User: The target is the transcription elongation factor Spt4 from Thermoproteota: MGRRVKVPPFKACRRCKSLVPREATRCSVCGSTDLTEDWEGVVIILDPEKSLIAKKLEITRPGRYALKVR

The starting antibody Fv is: VH: QVQLQESGPGLVKPSQTLSLTCSFSGFSLTRKLMAVGWIRQPSGKGLEWLAHIAYEDEKFYNPSLKSRLTISKDTSKNQVSLKITSVTAADTAVYFCARVDGQGRYIDSWGQGTLVTVSS VL: DIQMTQSTSSLSASVGDRVTITCRASQSIDSDLNWYQQKPGKAVKLLIYWASRLRSGVPSRFSGSGSGTDYTLTISSLQQEDFATYFCQQMNYGLITFGQGTKLEIK

What is the site like?

Expert: It is mostly loops, spanning Arg14 to Cys16, Arg26 to Gly31, Asp47 to Glu49 and Glu58 to Pro62, with Tyr65 on a strand. All structures and outcomes here are computed, and none is confirmed by experiment. Antibody residues carry H: or L: for the heavy or light chain and are numbered sequentially along each, while target residues have no prefix. Each candidate is compared with the parent, the best design so far.

User: What does H:Gly102 to Asp do?

Expert: It is computed to be favorable. This CDR-H3 glycine only grazes Val29 and Cys30, whereas aspartate forms a salt bridge with Arg15. H:Glu58 gives up its own bridge to that arginine, and L:Tyr93 loses contact with Cys27. The mutation joins the parent.

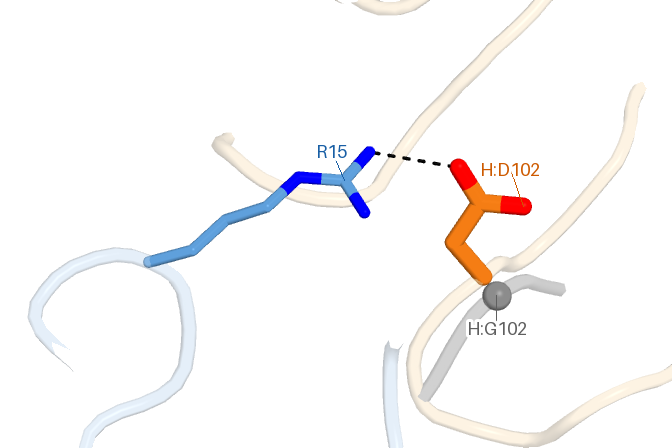
H:Gly102 to Asp is shown beside Arg15, with the old residue gray, the new one orange and the target blue. Dashes in these pictures mark polar contacts in a single prediction; the description keeps to bonds found in a majority of the models.

User: What about H:Glu56 to Trp with H:Arg105 to Asp?

Expert: The pair is computed to be strongly unfavorable. In the parent, H:Glu56 in CDR-H2 pairs with Arg15, and H:Arg105 in CDR-H3 hydrogen-bonds to the backbone of Ser28 and Val29. The candidate has no reliable pose, so blaming the loss of these interactions is an inference.

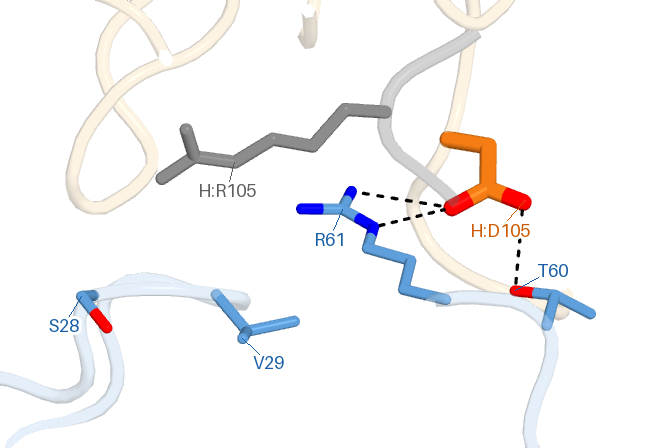
H:Arg105 to Asp is shown with Ser28, Val29, Thr60 and Arg61.

User: And L:Tyr49 to Phe?

Expert: This is computed to be neutral, so tyrosine stays. Without its hydroxyl, this framework residue loses its hydrogen bond to Glu49 and hardly reaches it. That bond apparently contributes little.

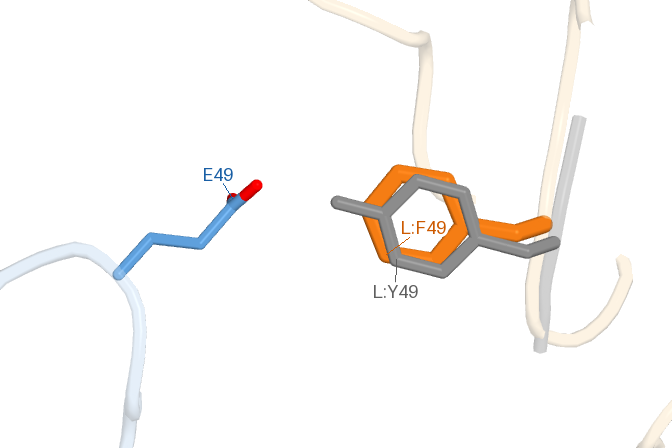
L:Tyr49 to Phe is shown beside Glu49.

User: How does H:Glu56 to Asp fare alongside H:Gly104 to Ala?

Expert: Together they are computed to be favorable, and both carry forward. The shorter acid keeps the salt bridge to Arg15, though not the packing. In CDR-H3, alanine rests against Thr60, where glycine makes a backbone hydrogen bond. H:Arg105 gains packing against Arg61 as L:Trp50 loses it, and L:Tyr49 settles against Glu49. Neither mutation can be credited alone.

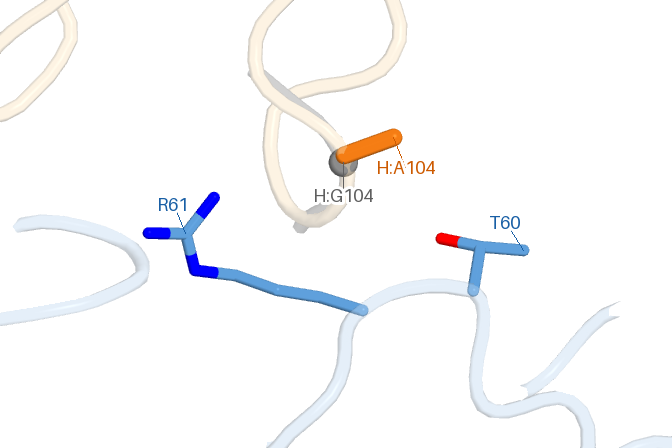
H:Gly104 to Ala appears with Thr60 and Arg61.

User: What happens with H:Leu33 to Asp and L:Trp50 to Tyr?

Expert: That candidate is computed to be highly unfavorable. The parent's CDR-H1 leucine lies against Arg15 and Cys16, and its CDR-L2 tryptophan against Pro48 and Pro62. A charge and a smaller ring may spoil this packing, but the predicted complex is too uncertain to tell.

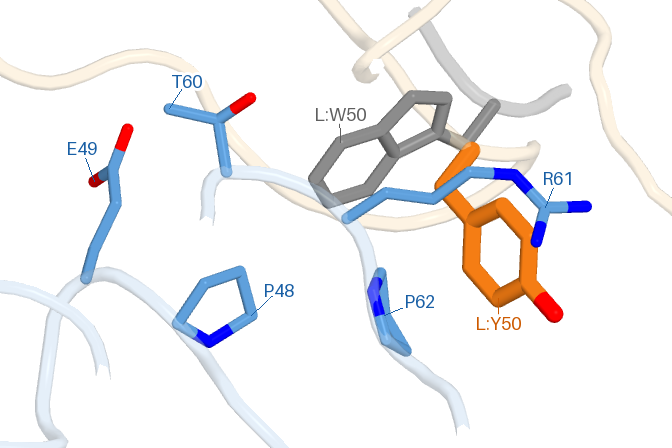
L:Trp50 to Tyr is drawn with Pro48, Glu49, Thr60, Arg61 and Pro62.

User: What if H:Asp102 goes to Leu?

Expert: The effect is computed to be neutral, and aspartate remains. Leucine gives up the Arg15 salt bridge and only brushes Val29, while L:Trp50 leaves Pro48. However, H:Glu58 pairs with Arg15 again, H:Asp101 packs against Thr60, and H:Gln103 against Arg61. These shifts may compensate, so an acid at H:102 seems optional.

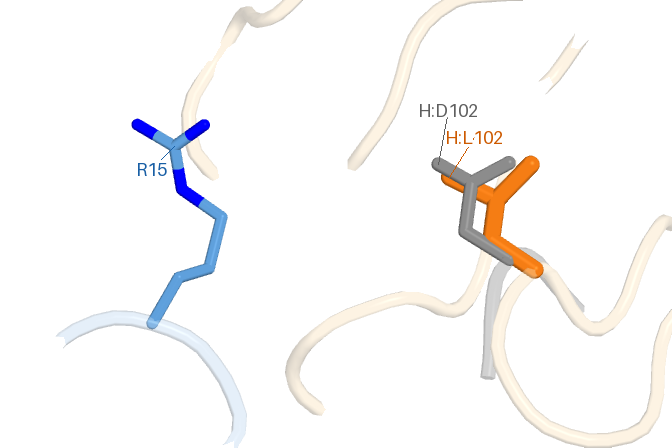
H:Asp102 to Leu appears beside Arg15.

User: How about H:Gln103 to Pro with L:Tyr49 to Phe?

Expert: They are computed to be very unfavorable. The CDR-H3 glutamine packs against Ile59 and hydrogen-bonds to the backbone and side chain of Thr60, while proline merely skims Val29 and Arg61. Phenylalanine loses Glu49. CDR-H1 also loses packing against the target's Arg15, Cys16 and Glu58, although the light chain gains contacts with Ser28 and Arg61. Since phenylalanine alone is neutral in an earlier parent, proline, which cannot donate hydrogen bonds, is the likelier cause.

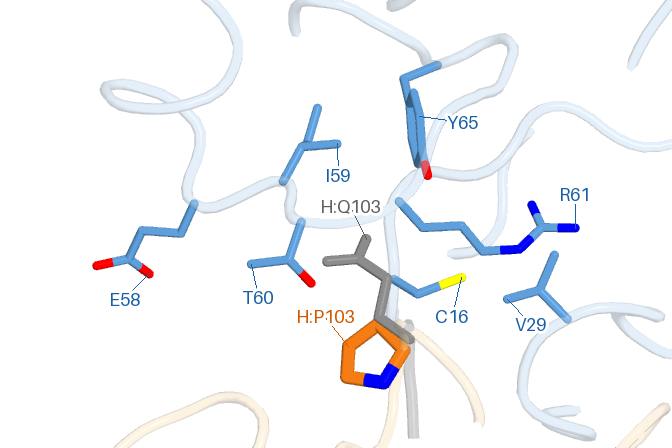
H:Gln103 to Pro is shown among target residues including Val29, Ile59, Thr60 and Arg61.

User: And H:Arg105 to Trp with L:Arg53 to Asn?

Expert: This combination is computed to be strongly unfavorable. Tryptophan keeps the bond to the Val29 backbone but loses the one to Ser28, along with arginine's packing. In CDR-L2, L:Arg53 forms salt bridges with Asp47 and Glu49, whereas the short, uncharged asparagine makes no lasting contact. L:Trp50 also shifts from Pro48 to Arg61. Either mutation could be responsible.

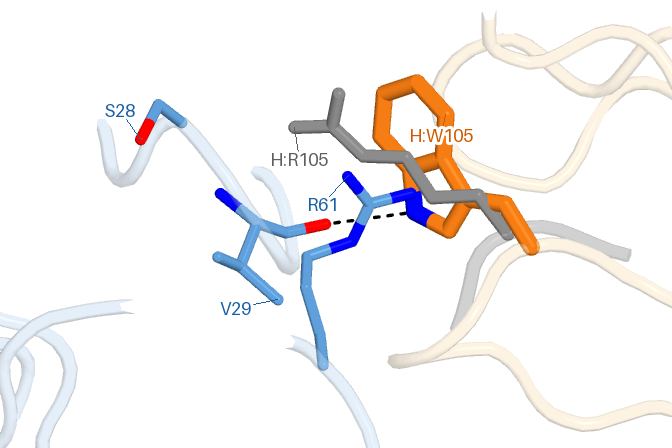
H:Arg105 to Trp is drawn with Ser28, Val29 and Arg61.

User: What does H:Gln103 to Trp do?

Expert: It is computed to be unfavorable. Tryptophan keeps Ile59, reaches Cys16 and Arg61, and both packs against and hydrogen-bonds to Tyr65. The bonds to Thr60 disappear, however, and broader contact apparently does not repay their loss.

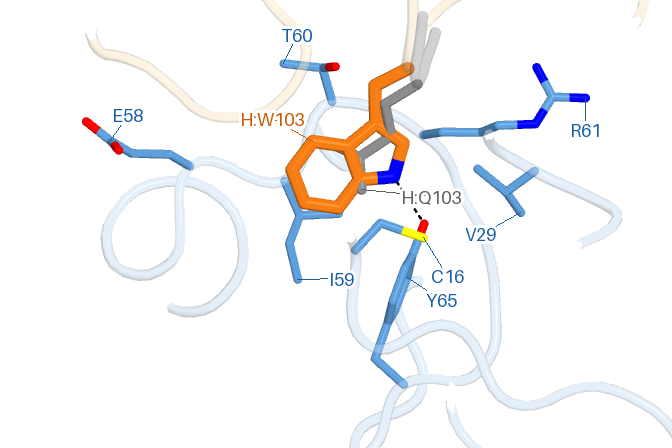
H:Gln103 to Trp appears among target residues including Cys16, Ile59, Thr60, Arg61 and Tyr65.

User: What about H:Glu58 to Asp with L:Arg53 to Pro?

Expert: The result is computed to be highly unfavorable. The shortened CDR-H2 acid goes from packing against Arg15 to scarcely meeting it, and proline abandons the bridges to Asp47 and Glu49. Nearby packing against Pro48 and Glu49 also goes, despite gains at Val29 and Arg61. Both candidates lacking L:Arg53 suggest that its charge matters, though neither isolates it.

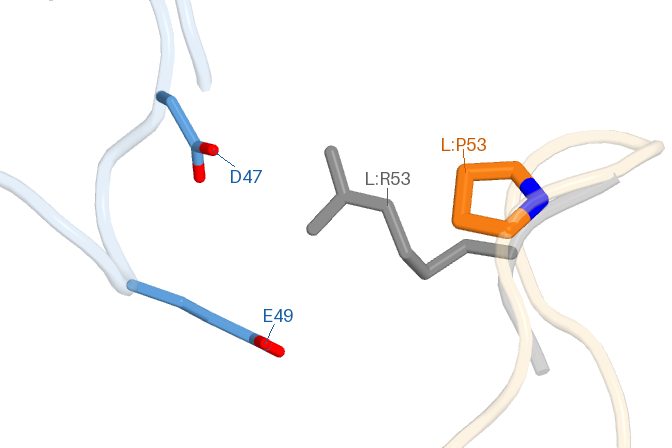
L:Arg53 to Pro is shown with Asp47 and Glu49.

User: How do H:Leu33 to Asp and H:Arg105 to Leu fare?

Expert: Jointly they are computed to be very unfavorable, with no dependable pose. Aspartate may suit the packing against Arg15 and Cys16 poorly, and a leucine side chain cannot replace arginine's hydrogen bonds to Ser28 and Val29. Both explanations are tentative.

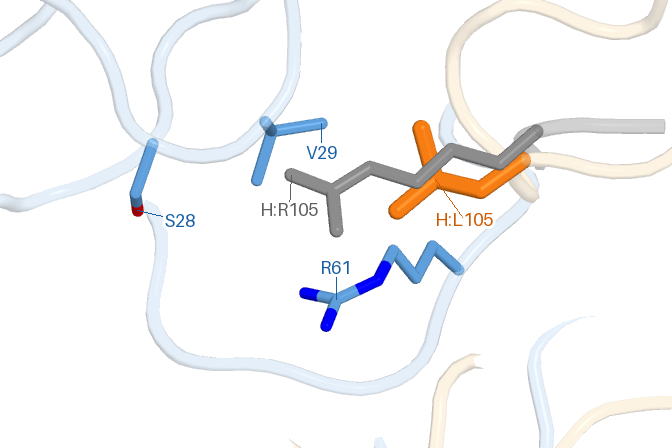
H:Arg105 to Leu appears with Ser28, Val29 and Arg61.

User: And L:Tyr93 to Asp?

Expert: That mutation is computed to be unfavorable. The CDR-L3 tyrosine lies across Arg26, Ser28 and Gly31, while aspartate only grazes Arg26 and Gly31 and forms no salt bridge. Although H:Ala104 gains backbone hydrogen bonds to Thr60 and Arg61, the ring's broad surface seems worth more.

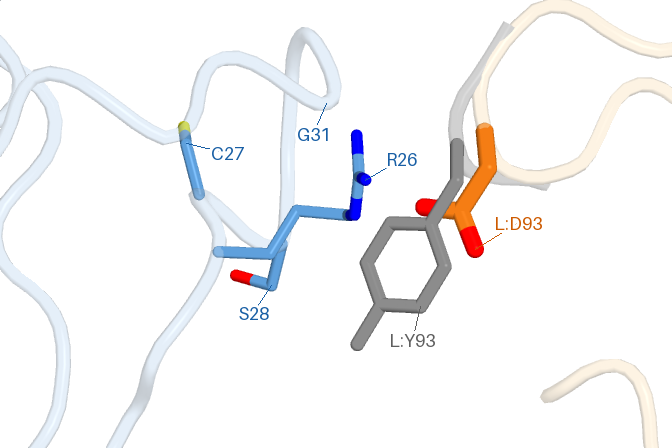
L:Tyr93 to Asp is drawn with Arg26, Cys27, Ser28 and Gly31.

User: What comes of H:Arg105 to Ile with L:Asp32 to Gln?

Expert: The candidate is computed to be strongly unfavorable. Isoleucine's side chain cannot bond to the Ser28 and Val29 backbone, and glutamine removes the CDR-L1 charge that pairs with Arg61. These are plausible causes only, since the antibody cannot be placed with confidence.

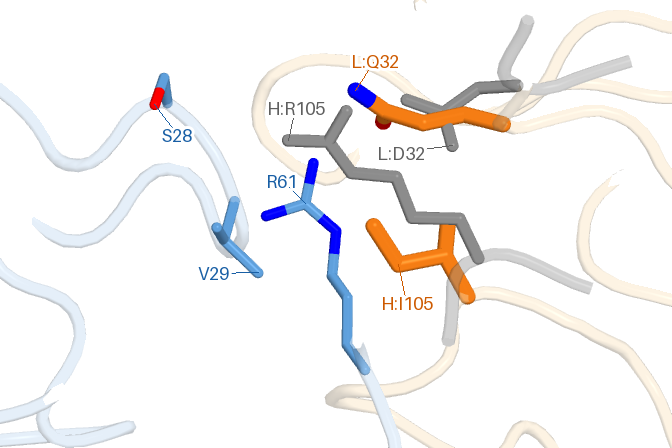
H:Arg105 to Ile and L:Asp32 to Gln are shown with Ser28, Val29 and Arg61.

User: What about H:Arg105 to Tyr alone?

Expert: By itself it is computed to be unfavorable. Tyrosine retains the packing against Val29 and Arg61 and the bond to the Val29 backbone, but loses Ser28. It removes a positive charge near Arg61, while H:Lys32 gains a bond to the Arg14 backbone and H:Gln103 packs against Arg61. The decline despite all this suggests that the Ser28 bond matters.

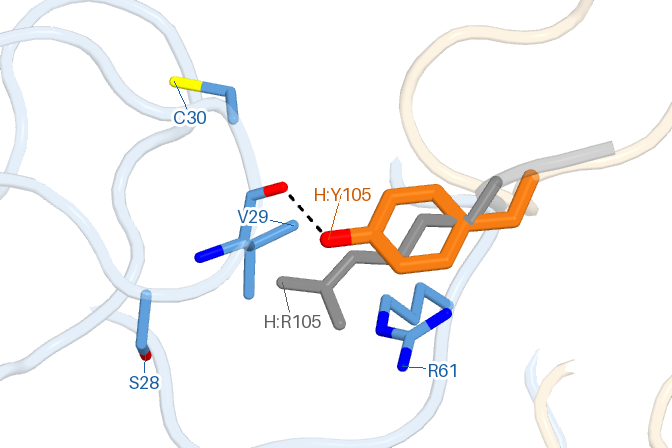
H:Arg105 to Tyr appears with Ser28, Val29, Cys30 and Arg61.

User: And H:Arg105 to Lys with L:Tyr49 to His?

Expert: These are computed to be favorable, and both enter the parent. Lysine drops the Val29 backbone bond but keeps the Ser28 bond, the packing and the charge near Arg61. Histidine preserves the hydrogen bond to Glu49 without tyrosine's packing. Elsewhere, H:Lys32 gains bonds to the backbone of Arg14 and Arg15, and L:Trp50 regains Arg61. The mutations' separate contributions are unknown.

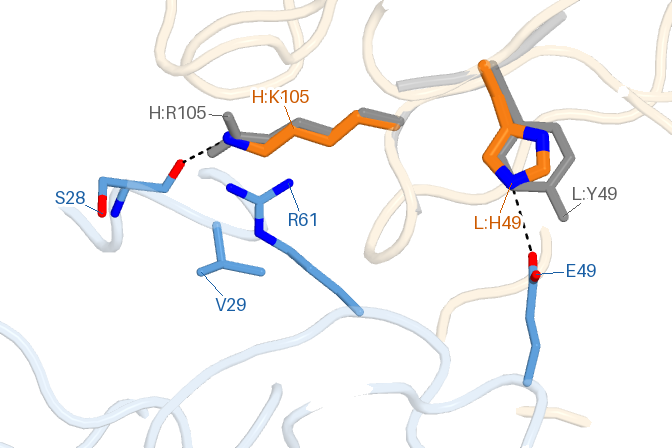
H:Arg105 to Lys and L:Tyr49 to His are drawn with Ser28, Val29, Glu49 and Arg61.

User: Which candidate ranks highest overall?

Expert: The one combining H:Glu56 to Asp, H:Gly102 to Asp, H:Gly104 to Ala, H:Arg105 to Lys and L:Tyr49 to His. It is computed to be far more favorable than the start, with a confidently predicted interface.

Its sequence is: VH: QVQLQESGPGLVKPSQTLSLTCSFSGFSLTRKLMAVGWIRQPSGKGLEWLAHIAYDDEKFYNPSLKSRLTISKDTSKNQVSLKITSVTAADTAVYFCARVDDQAKYIDSWGQGTLVTVSS VL: DIQMTQSTSSLSASVGDRVTITCRASQSIDSDLNWYQQKPGKAVKLLIHWASRLRSGVPSRFSGSGSGTDYTLTISSLQQEDFATYFCQQMNYGLITFGQGTKLEIK

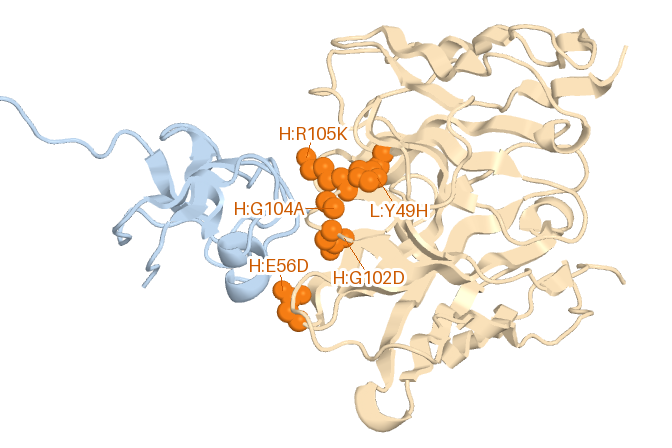
The whole complex shows the target in pale blue and the antibody in pale orange, with side chains that differ from the start as orange spheres.

User: What does this target want from a binder?

Expert: Single mutations give the clearest guidance. The predictions favor glutamine at H:103 to hydrogen-bond with Thr60, tyrosine at L:93 to cover the Arg26 loop, and a long, positively charged donor at H:105 to reach the Ser28 backbone, even with Arg61 close by.

Paired mutations give less certain support for arginine at L:53 facing Asp47 and Glu49, an acid at L:32 facing Arg61, and packing from H:Leu33 and L:Trp50. The highest-ranked design also surrounds Arg15 with acids and sets a small alanine against Thr60. There is some latitude at H:102, which tolerates leucine, and at L:49, where the hydrogen bond seems dispensable.

The predictions argue against proline or tryptophan at H:103, acidic, aliphatic or aromatic residues at H:105, and aspartate in place of the packing side chain at L:93 or, less certainly, H:33. They favor keeping well-placed hydrogen bonds over simply adding bulk.